# Variants of a minibinder against a PP2C-type phosphatase

The starting design is a helical minibinder of 63 residues, modelled against an Stp1/IreP family PP2C-type Ser/Thr phosphatase from a Clostridiaceae bacterium.

Target sequence: MKDLNMLKKFKVAALSDIGLIREGNEDNYGFVTFEADYPFVCIIADGMGGHLNGELASKIAVEYCQTRLSKDLPSENEPQQIKDLLNDVIQKANIKVYLTSLETPKNKGMGTTLTIAIFYQSSVYIGHIGDSRCYLLRDRYLDCLTIDHTVVHEMIEAGTITEAETYTHPQRHVLTQALGSSGYLRPDIVHMDLQKQDRYLLCSDGLHGYVGENEIENTLAQYNEPENICEILIDKANKEGGKDNITTIVVLYE

Starting binder sequence: MDIFDPHDKGARQRITAWLMQLFKDEPSLRGYLDEMKRTADYGTGEEFTVALMAFIPAAHEVR

Co-folded model of the target and the binder:
């Protein structure tokens, strides 16, 4: 963990596991830190495209976000500027992934999800494309701060299926938005308050597709070491078959 | 993810229009984008691919 031990208000851990079935890990994650507790940035990306070309996509997305956010975050907590920066970073990350996919035939069709959380003084900003998730535990209640960009989520909103039916739906993994697409994306941008004792989890669908929200809530509430939380959540996903790559970032705000 | 087919004239035109709008304020890319548009409108898929492969490294240098 780079320089994460220098954070005084946050306890942070991340862990990424290949799972039990996949031949490679196409998830990636990263951080941006400064010489103070704020800003603090978490980044997660779940790559796709078959036979490891998703690994390149998620790597490009994370590294581009790290480069841009290390240089371009405003020196003050300016909400509209930060929201505009998140959108610009996500649009440009999409372009970087897409153009790289055109350079080499083996990279055709590569893509990735992208979820960014920025902790800045009393604020949290989230930029989101895809079906990775950001959860908040506050006052012992788990809330999902992101909305999945999936076909099944659109079906729920249209009333054609229930949430319970999505678990076994044949299109449950089909995204409606991802990086690596031609054209503009429509990122979800969220700005909310950061409160003392908040606990955040960023995760790929290898976790939340197999470990229920009650178990996530209980694990986030019960343990005080973020490393233990990451290990327990990954173990739970692997006990459900380890079918996908599993990535977690846990942020405890004190 | 979209699979781009350079032999589809409509696809060449759509990606070129998108990139021209996105980089409209980047004078260093103008010559590359003009060549992409010329080959999208009047060239072959092979000629467009050459133009695109020249554009991509230049675009990576822009933030």
């Amino acid at each position: 963990m780079k320089d994460l031990n220098m954070l005084k208000k946050f306890k942070v851990a991340a862990l990424s596991d290949i799972g039990l079935i996949r031949e490679g890990n196409e998830d990636n994650y990263g951080f941006v830190t400064f010489e103070a507790d704020y800003p603090f940035v978490c980044i997660i990306a779940d790559g796709m495209g078959g036979h490891l070309n998703g690994e390149l996509a998620s790597k490009i997305a994370v590294e581009y976000c790290q480069t841009r956010l290390s240089k371009d975050l405003p020196s003050e907590n300016e909400p509209q500027q930060i929201k505009d920066l998140l959108n610009d970073v996500i649009q440009k990350a999409n372009i970087k992934v897409y153009l790289t996919s055109l350079e080499t035939p083996k990279n055709k069709g590569m893509g990735t999800t992208l979820t960014i959380a920025i902790f800045y003084q009393s604020s949290v900003y989230i930029g989101h494309i895809g079906d990775s998730r950001c959860y908040l535990l506050r006052d012992r209640y788990l809330d999902c701060l992101t909305i999945d960009h999936t076909v099944v989520h659109e079906m729920i909103e249209a009333g054609t299926i229930t949430e319970a039916e999505t678990y076994t739906h044949p299109q449950r993994h089909v995204l409606t938005q991802a990086l690596g697409s031609s054209g503009y994306l429509r990122p979800d941008i969220v700005h909310m308050d950061l409160q003392k004792q908040d606990r955040y989890l960023l995760c790929s669908d290898g976790l939340h597709g197999y470990v229920g929200e009650n178990e996530i809530e209980n694990t986030l509430a019960q343990y005080n070491e973020p490393e233990n939380i990451c290990e327990i959540l990954i173990d739970k996903a692997n006990k459900e078959g380890g079918k996908d790559n599993i990535t977690t970032i846990v942020v405890l705000y004190e | 993810m979209d699979i781009f087919d350079p032999h589809d004239k409509g696809a060449r035109q759509r990606i070129t229009a998108w990139l021209m709008q996105l980089f409209k304020d980047e004078p260093s890319l103008r010559g590359y984008l003009d060549e992409m548009k010329r080959t999208a409108d009047y060239g072959t898929g092979e000629e467009f691919t050459v133009a695109l492969m020249a554009f991509i490294p230049a675009a990576h240098e822009v933030r």

The binder's first and third helices lie against a target helix bearing Ile95, Tyr98, Leu99 and Leu102. Its N-terminus reaches the target loops around Gly109 and Ser182, while its C-terminus sits near target Arg68 and Asp72.

Every structure and effect on binding reported here comes from computation, not experiment. Each candidate makes one change to the parent sequence, meaning the best design so far, and is compared with it.

(1) Arg63Leu replaces the binder's last residue, which forms a salt bridge with target Asp72 but lies near the like charge of Arg68. The change is predicted to help binding greatly and enters the parent sequence. Leu63 rests against target Lys92, Ile95 and Lys96 and makes a backbone hydrogen bond to Tyr64. Nonpolar contact and relief from repulsion probably outweigh the lost salt bridge.

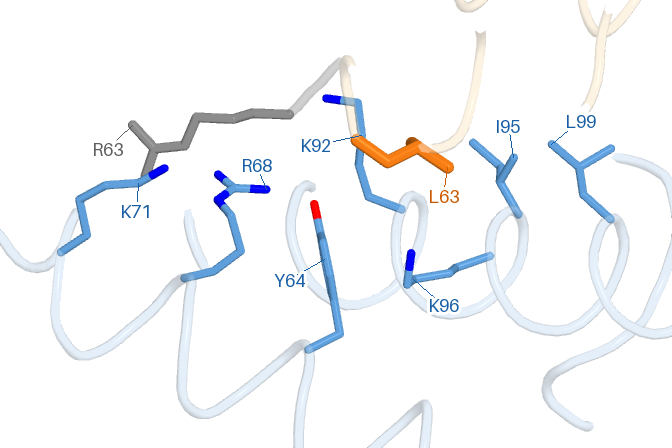
Arg63Leu, with the old side chain in gray, the new one in orange, and target residues including Tyr64, Arg68, Lys92, Ile95 and Lys96 in blue. These views use one predicted model apiece and draw its polar contacts as dashes; only those that persist from model to model count as bonds in the text.

(2) Ile56Thr alters a third-helix residue that touches target Leu99 and Glu103. The modelled interaction suffers, and Ile56 stays. Threonine reaches the same partners, and binder Met53 gains contact with target Leu102, but a smaller, more polar side chain probably covers Leu99 less well.

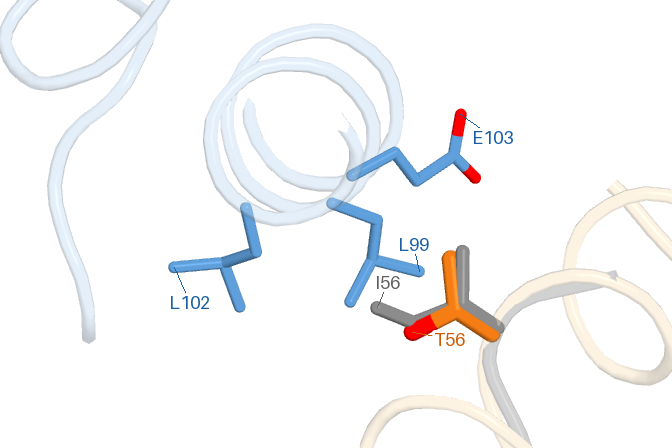
Ile56Thr beside target Leu99, Leu102 and Glu103.

(3) Asp2Glu lengthens an N-terminal residue that hydrogen-bonds to the backbone and side chain of target Ser182. In the model the change seems to do almost nothing, and it is not kept. Glu2 has no stable target contact, which suggests that these bonds are dispensable, at least while the residue remains acidic.

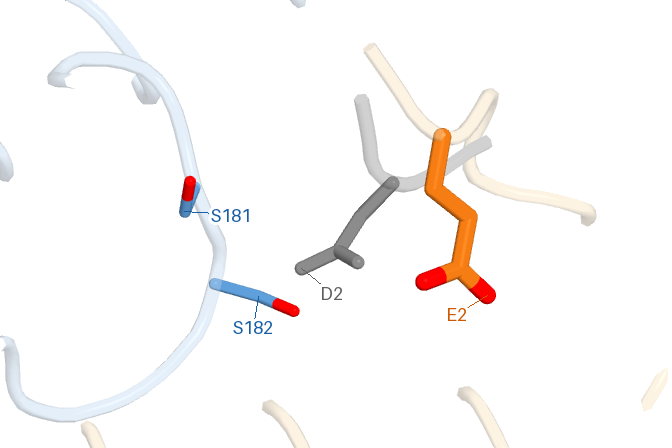
Asp2Glu near target Ser181 and Ser182.

(4) Leu52His replaces a third-helix residue lying against target Leu102. It is predicted to weaken binding, so Leu52 remains. His52 still meets Leu102 and both touches and hydrogen-bonds to target Tyr98, while contacts shift around binder Met1. The new bond may not repay the cost of partly burying a polar ring.

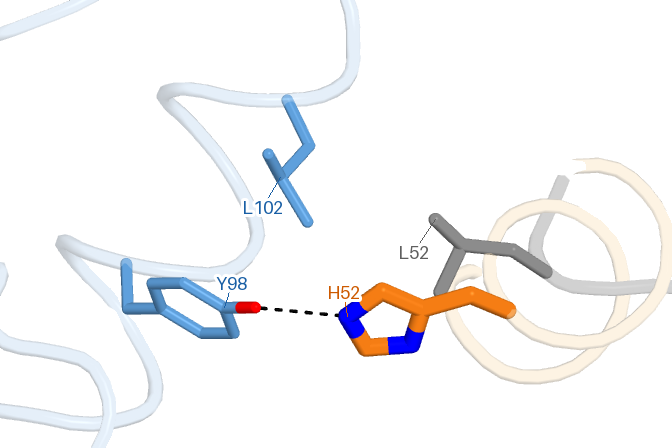
Leu52His with target Tyr98 and Leu102.

(5) Asp34Glu falls in the second helix, at a position with no lasting target contact. The change is computed to be neutral for binding and is set aside. Glu34 also stays clear of the target and carries the same charge.

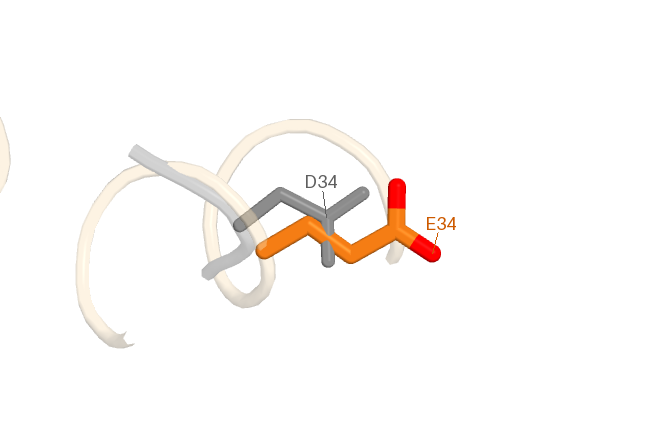
Asp34Glu, with no target residue close enough to draw.

(6) Ile15Leu alters a first-helix residue that only grazes target Tyr98 and Ser182. The predicted interaction is essentially unaffected, and Ile15 stays. Leucine settles against Tyr98, but the two similar nonpolar side chains appear interchangeable here.

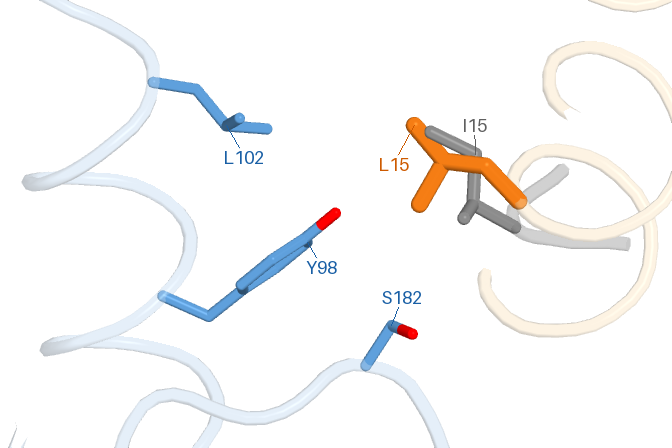
Ile15Leu near target Tyr98, Leu102 and Ser182.

(7) His7Tyr changes a residue in the N-terminal loop that does not engage the target. It seems to do nothing to modelled binding and is not adopted. Tyr7 likewise finds no partner, which probably explains the result.

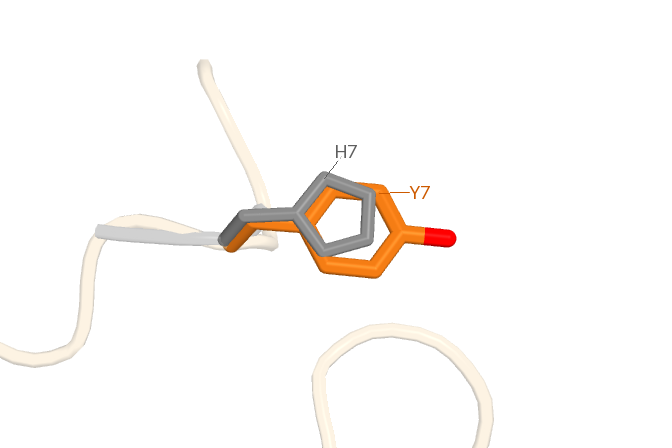
His7Tyr, with no target residue within drawing range.

(8) Gln21Asp replaces a first-helix residue that just brushes target Tyr184. The change is predicted to strengthen binding and joins the parent sequence. Asp21 hydrogen-bonds to Tyr184, as does the backbone of binder Leu22. The short carboxylate side chain, a good acceptor, plausibly helps hold this target loop against the helix.

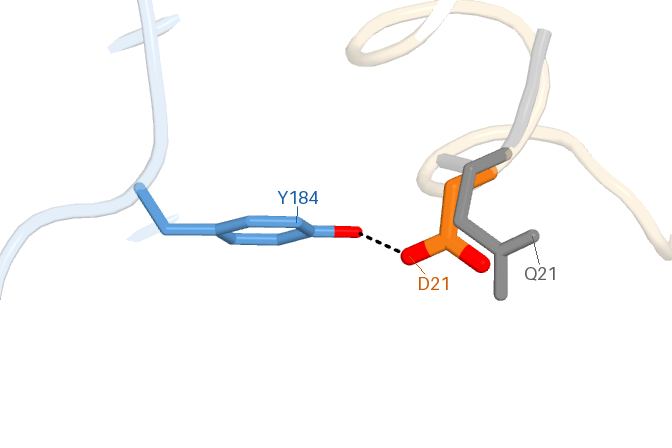
Gln21Asp next to target Tyr184.

(9) Leu63Val shortens the terminal residue that contacts target Lys92, Ile95 and Lys96. The change is expected to hurt binding, and Leu63 is retained. Val63 keeps the backbone bond to target Tyr64 and touches Tyr64 and Lys92, but no longer Ile95 or Lys96. Binder Phe23 and Phe55 also lose contacts with that helix. Valine is probably too short to span the patch.

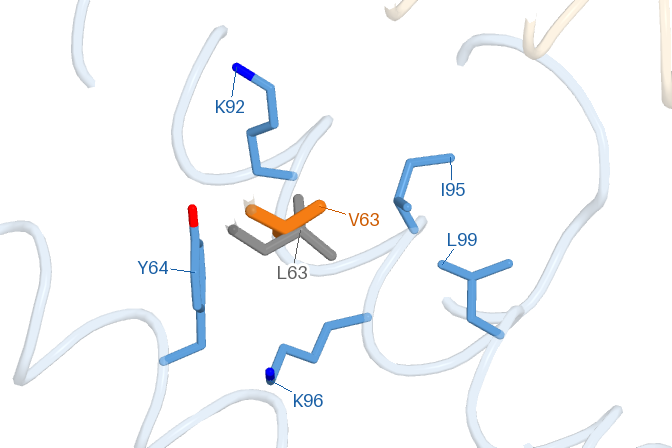
Leu63Val among target Tyr64, Lys92, Ile95, Lys96 and Leu99.

(10) Asp2His removes the acidic group that hydrogen-bonds to target Ser182. The computed interaction suffers, so Asp2 stays. His2 holds no persistent contact, and binder Ile15 trades target Tyr98 for Ser182. Because glutamate loses the same bonds without penalty, the cost may come from the missing negative charge or from the ring's shape.

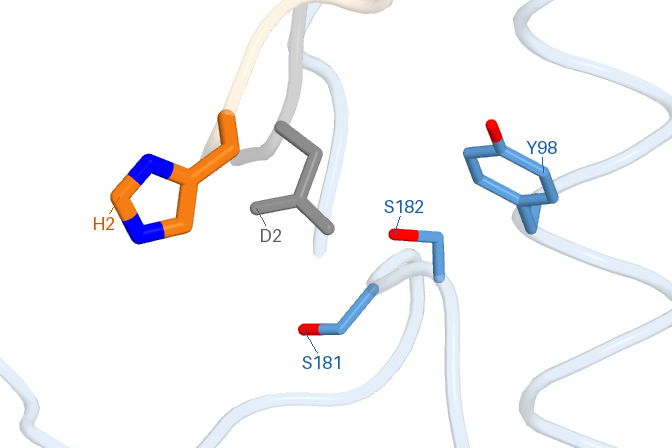
Asp2His near target Tyr98, Ser181 and Ser182.

(11) Leu63Thr puts a small polar residue where leucine meets target Lys92, Ile95 and Lys96. The change seems to hurt predicted binding and is dropped. Thr63 retains the backbone bond to target Tyr64, and touches and hydrogen-bonds to Lys96, but leaves Lys92 and Ile95. As with valine, the likely loss is nonpolar reach, which added hydrogen bonding does not replace.

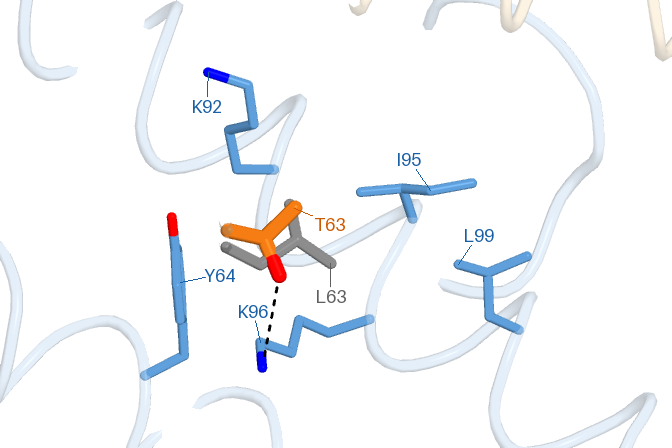
Leu63Thr among target Tyr64, Lys92, Ile95, Lys96 and Leu99.

(12) Ile56Phe enlarges the residue facing target Leu99 and Glu103. It is predicted to weaken binding sharply, and Ile56 remains. The ring keeps both contacts and adds target Leu102, while binder Leu52 loses its hold on that residue. Crowding is a plausible cause, and together with the threonine result it suggests a site suited to a medium-sized nonpolar group.

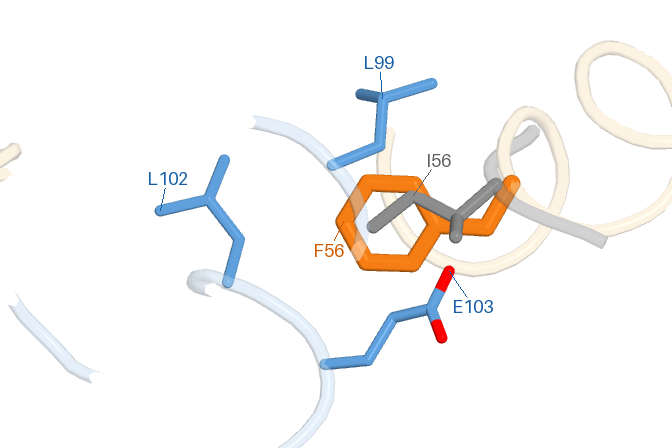
Ile56Phe beside target Leu99, Leu102 and Glu103.

(13) Gly10Glu adds a charged side chain at a first-helix position that makes no regular target contact. The change is neutral for modelled binding and is not carried forward. Glu10 remains unengaged, and binder Ile15 parts from target Tyr98 at no evident cost.

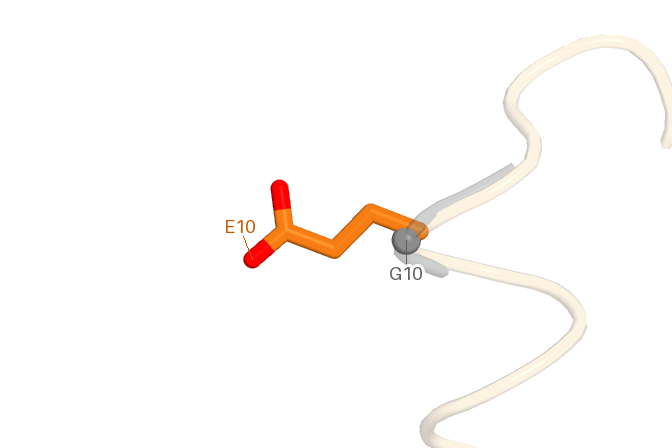
Gly10Glu, with no target residue near enough to show.

(14) Leu22Ala trims a first-helix residue that touches target Ile95 and Tyr184 and bonds to the latter through its backbone. The predicted interaction benefits, and this candidate becomes the parent sequence. Ala22 gives up Ile95 but keeps both interactions with Tyr184. Binder Phe23 now reaches target Lys92, and binder Met53 reaches target Leu102, so the smaller residue may let the helices seat more closely.

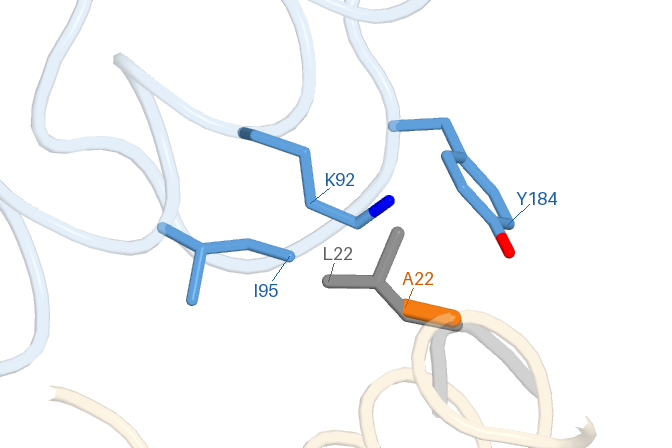
Leu22Ala with target Lys92, Ile95 and Tyr184.

(15) Trp18Arg replaces a first-helix ring that spans target Ile95, Tyr98 and the loop from Ser182 to Tyr184. In the model the change seems to hurt binding severely, and Trp18 is kept. Arg18 touches only target Ile95, Gly183 and Tyr184, and the backbone bond from binder Ala22 to Tyr184 disappears. A flexible, charged chain probably cannot fill the space between helix and loop as the broad indole does.

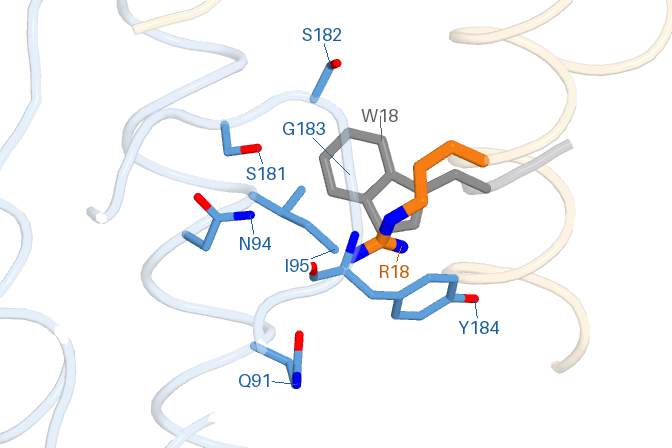
Trp18Arg with target residues including Ile95, Ser182, Gly183 and Tyr184.

(16) Phe23Tyr adds a hydroxyl to a first-helix ring resting on target Lys92 and Ile95. It is predicted to weaken binding, so Phe23 stays. Tyrosine has the same partners, and the contacts do not explain the difference.

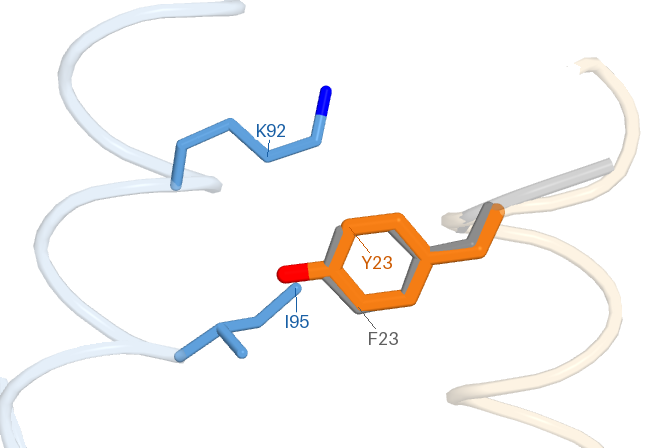
Phe23Tyr beside target Lys92 and Ile95.

(17) His60Trp replaces a third-helix residue that hydrogen-bonds to target Lys96 and Glu103. The change is computed to be roughly neutral for binding, and His60 remains. Trp60 lies against target Lys96 and Leu99, so added nonpolar contact may offset the lost bonds.

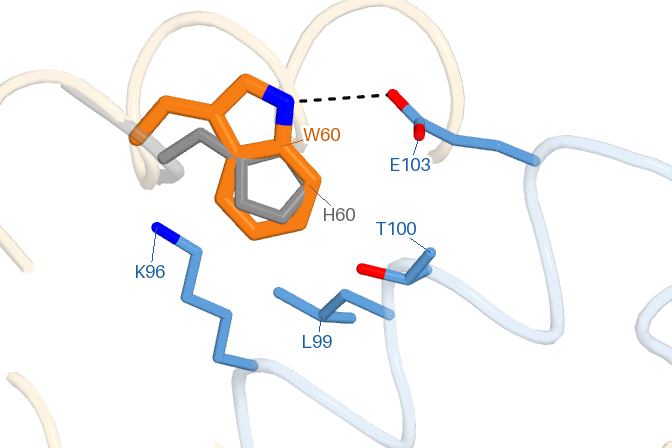
His60Trp with target Lys96, Leu99, Thr100 and Glu103.

The best design in the series is Gln21Asp + Leu22Ala + Arg63Leu. It is predicted to bind far better than the starting design, and its interface is modelled with confidence.

Final binder sequence: MDIFDPHDKGARQRITAWLMDAFKDEPSLRGYLDEMKRTADYGTGEEFTVALMAFIPAAHEVL

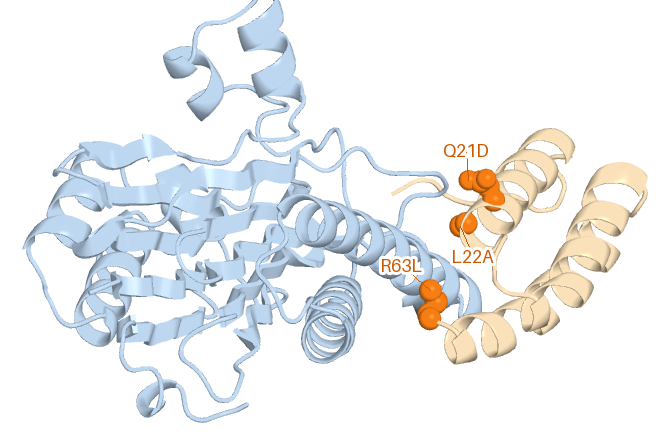
The final complex, with the target in pale blue, the binder in pale orange, and the side chains of Gln21Asp + Leu22Ala + Arg63Leu as orange spheres.

The predictions favor a binder that covers the target helix from Lys92 to Glu103 with well-fitted nonpolar side chains while holding the loop from Ser182 to Tyr184. In the binder's first helix, they favor tryptophan at 18 to bridge these surfaces, aspartate at 21 to bond with target Tyr184, a small residue at 22 and phenylalanine at 23. Toward the C-terminus, they favor medium-sized aliphatic residues: Leu52 against target Leu102, Ile56 against target Leu99, and Leu63 against target Lys92 and Lys96. Binder position 2 accepts either acidic residue, 15 takes isoleucine or leucine, and 60 takes histidine or tryptophan, while the changes at 7, 10 and 34 matter little.

The predictions weigh most heavily against arginine at 18 or 63 and a bulky ring at 56. They also disfavor histidine at 2, tyrosine at 23, a shortened side chain at 63, and polar replacements at 52, 56 or 63, even those that add a hydrogen bond.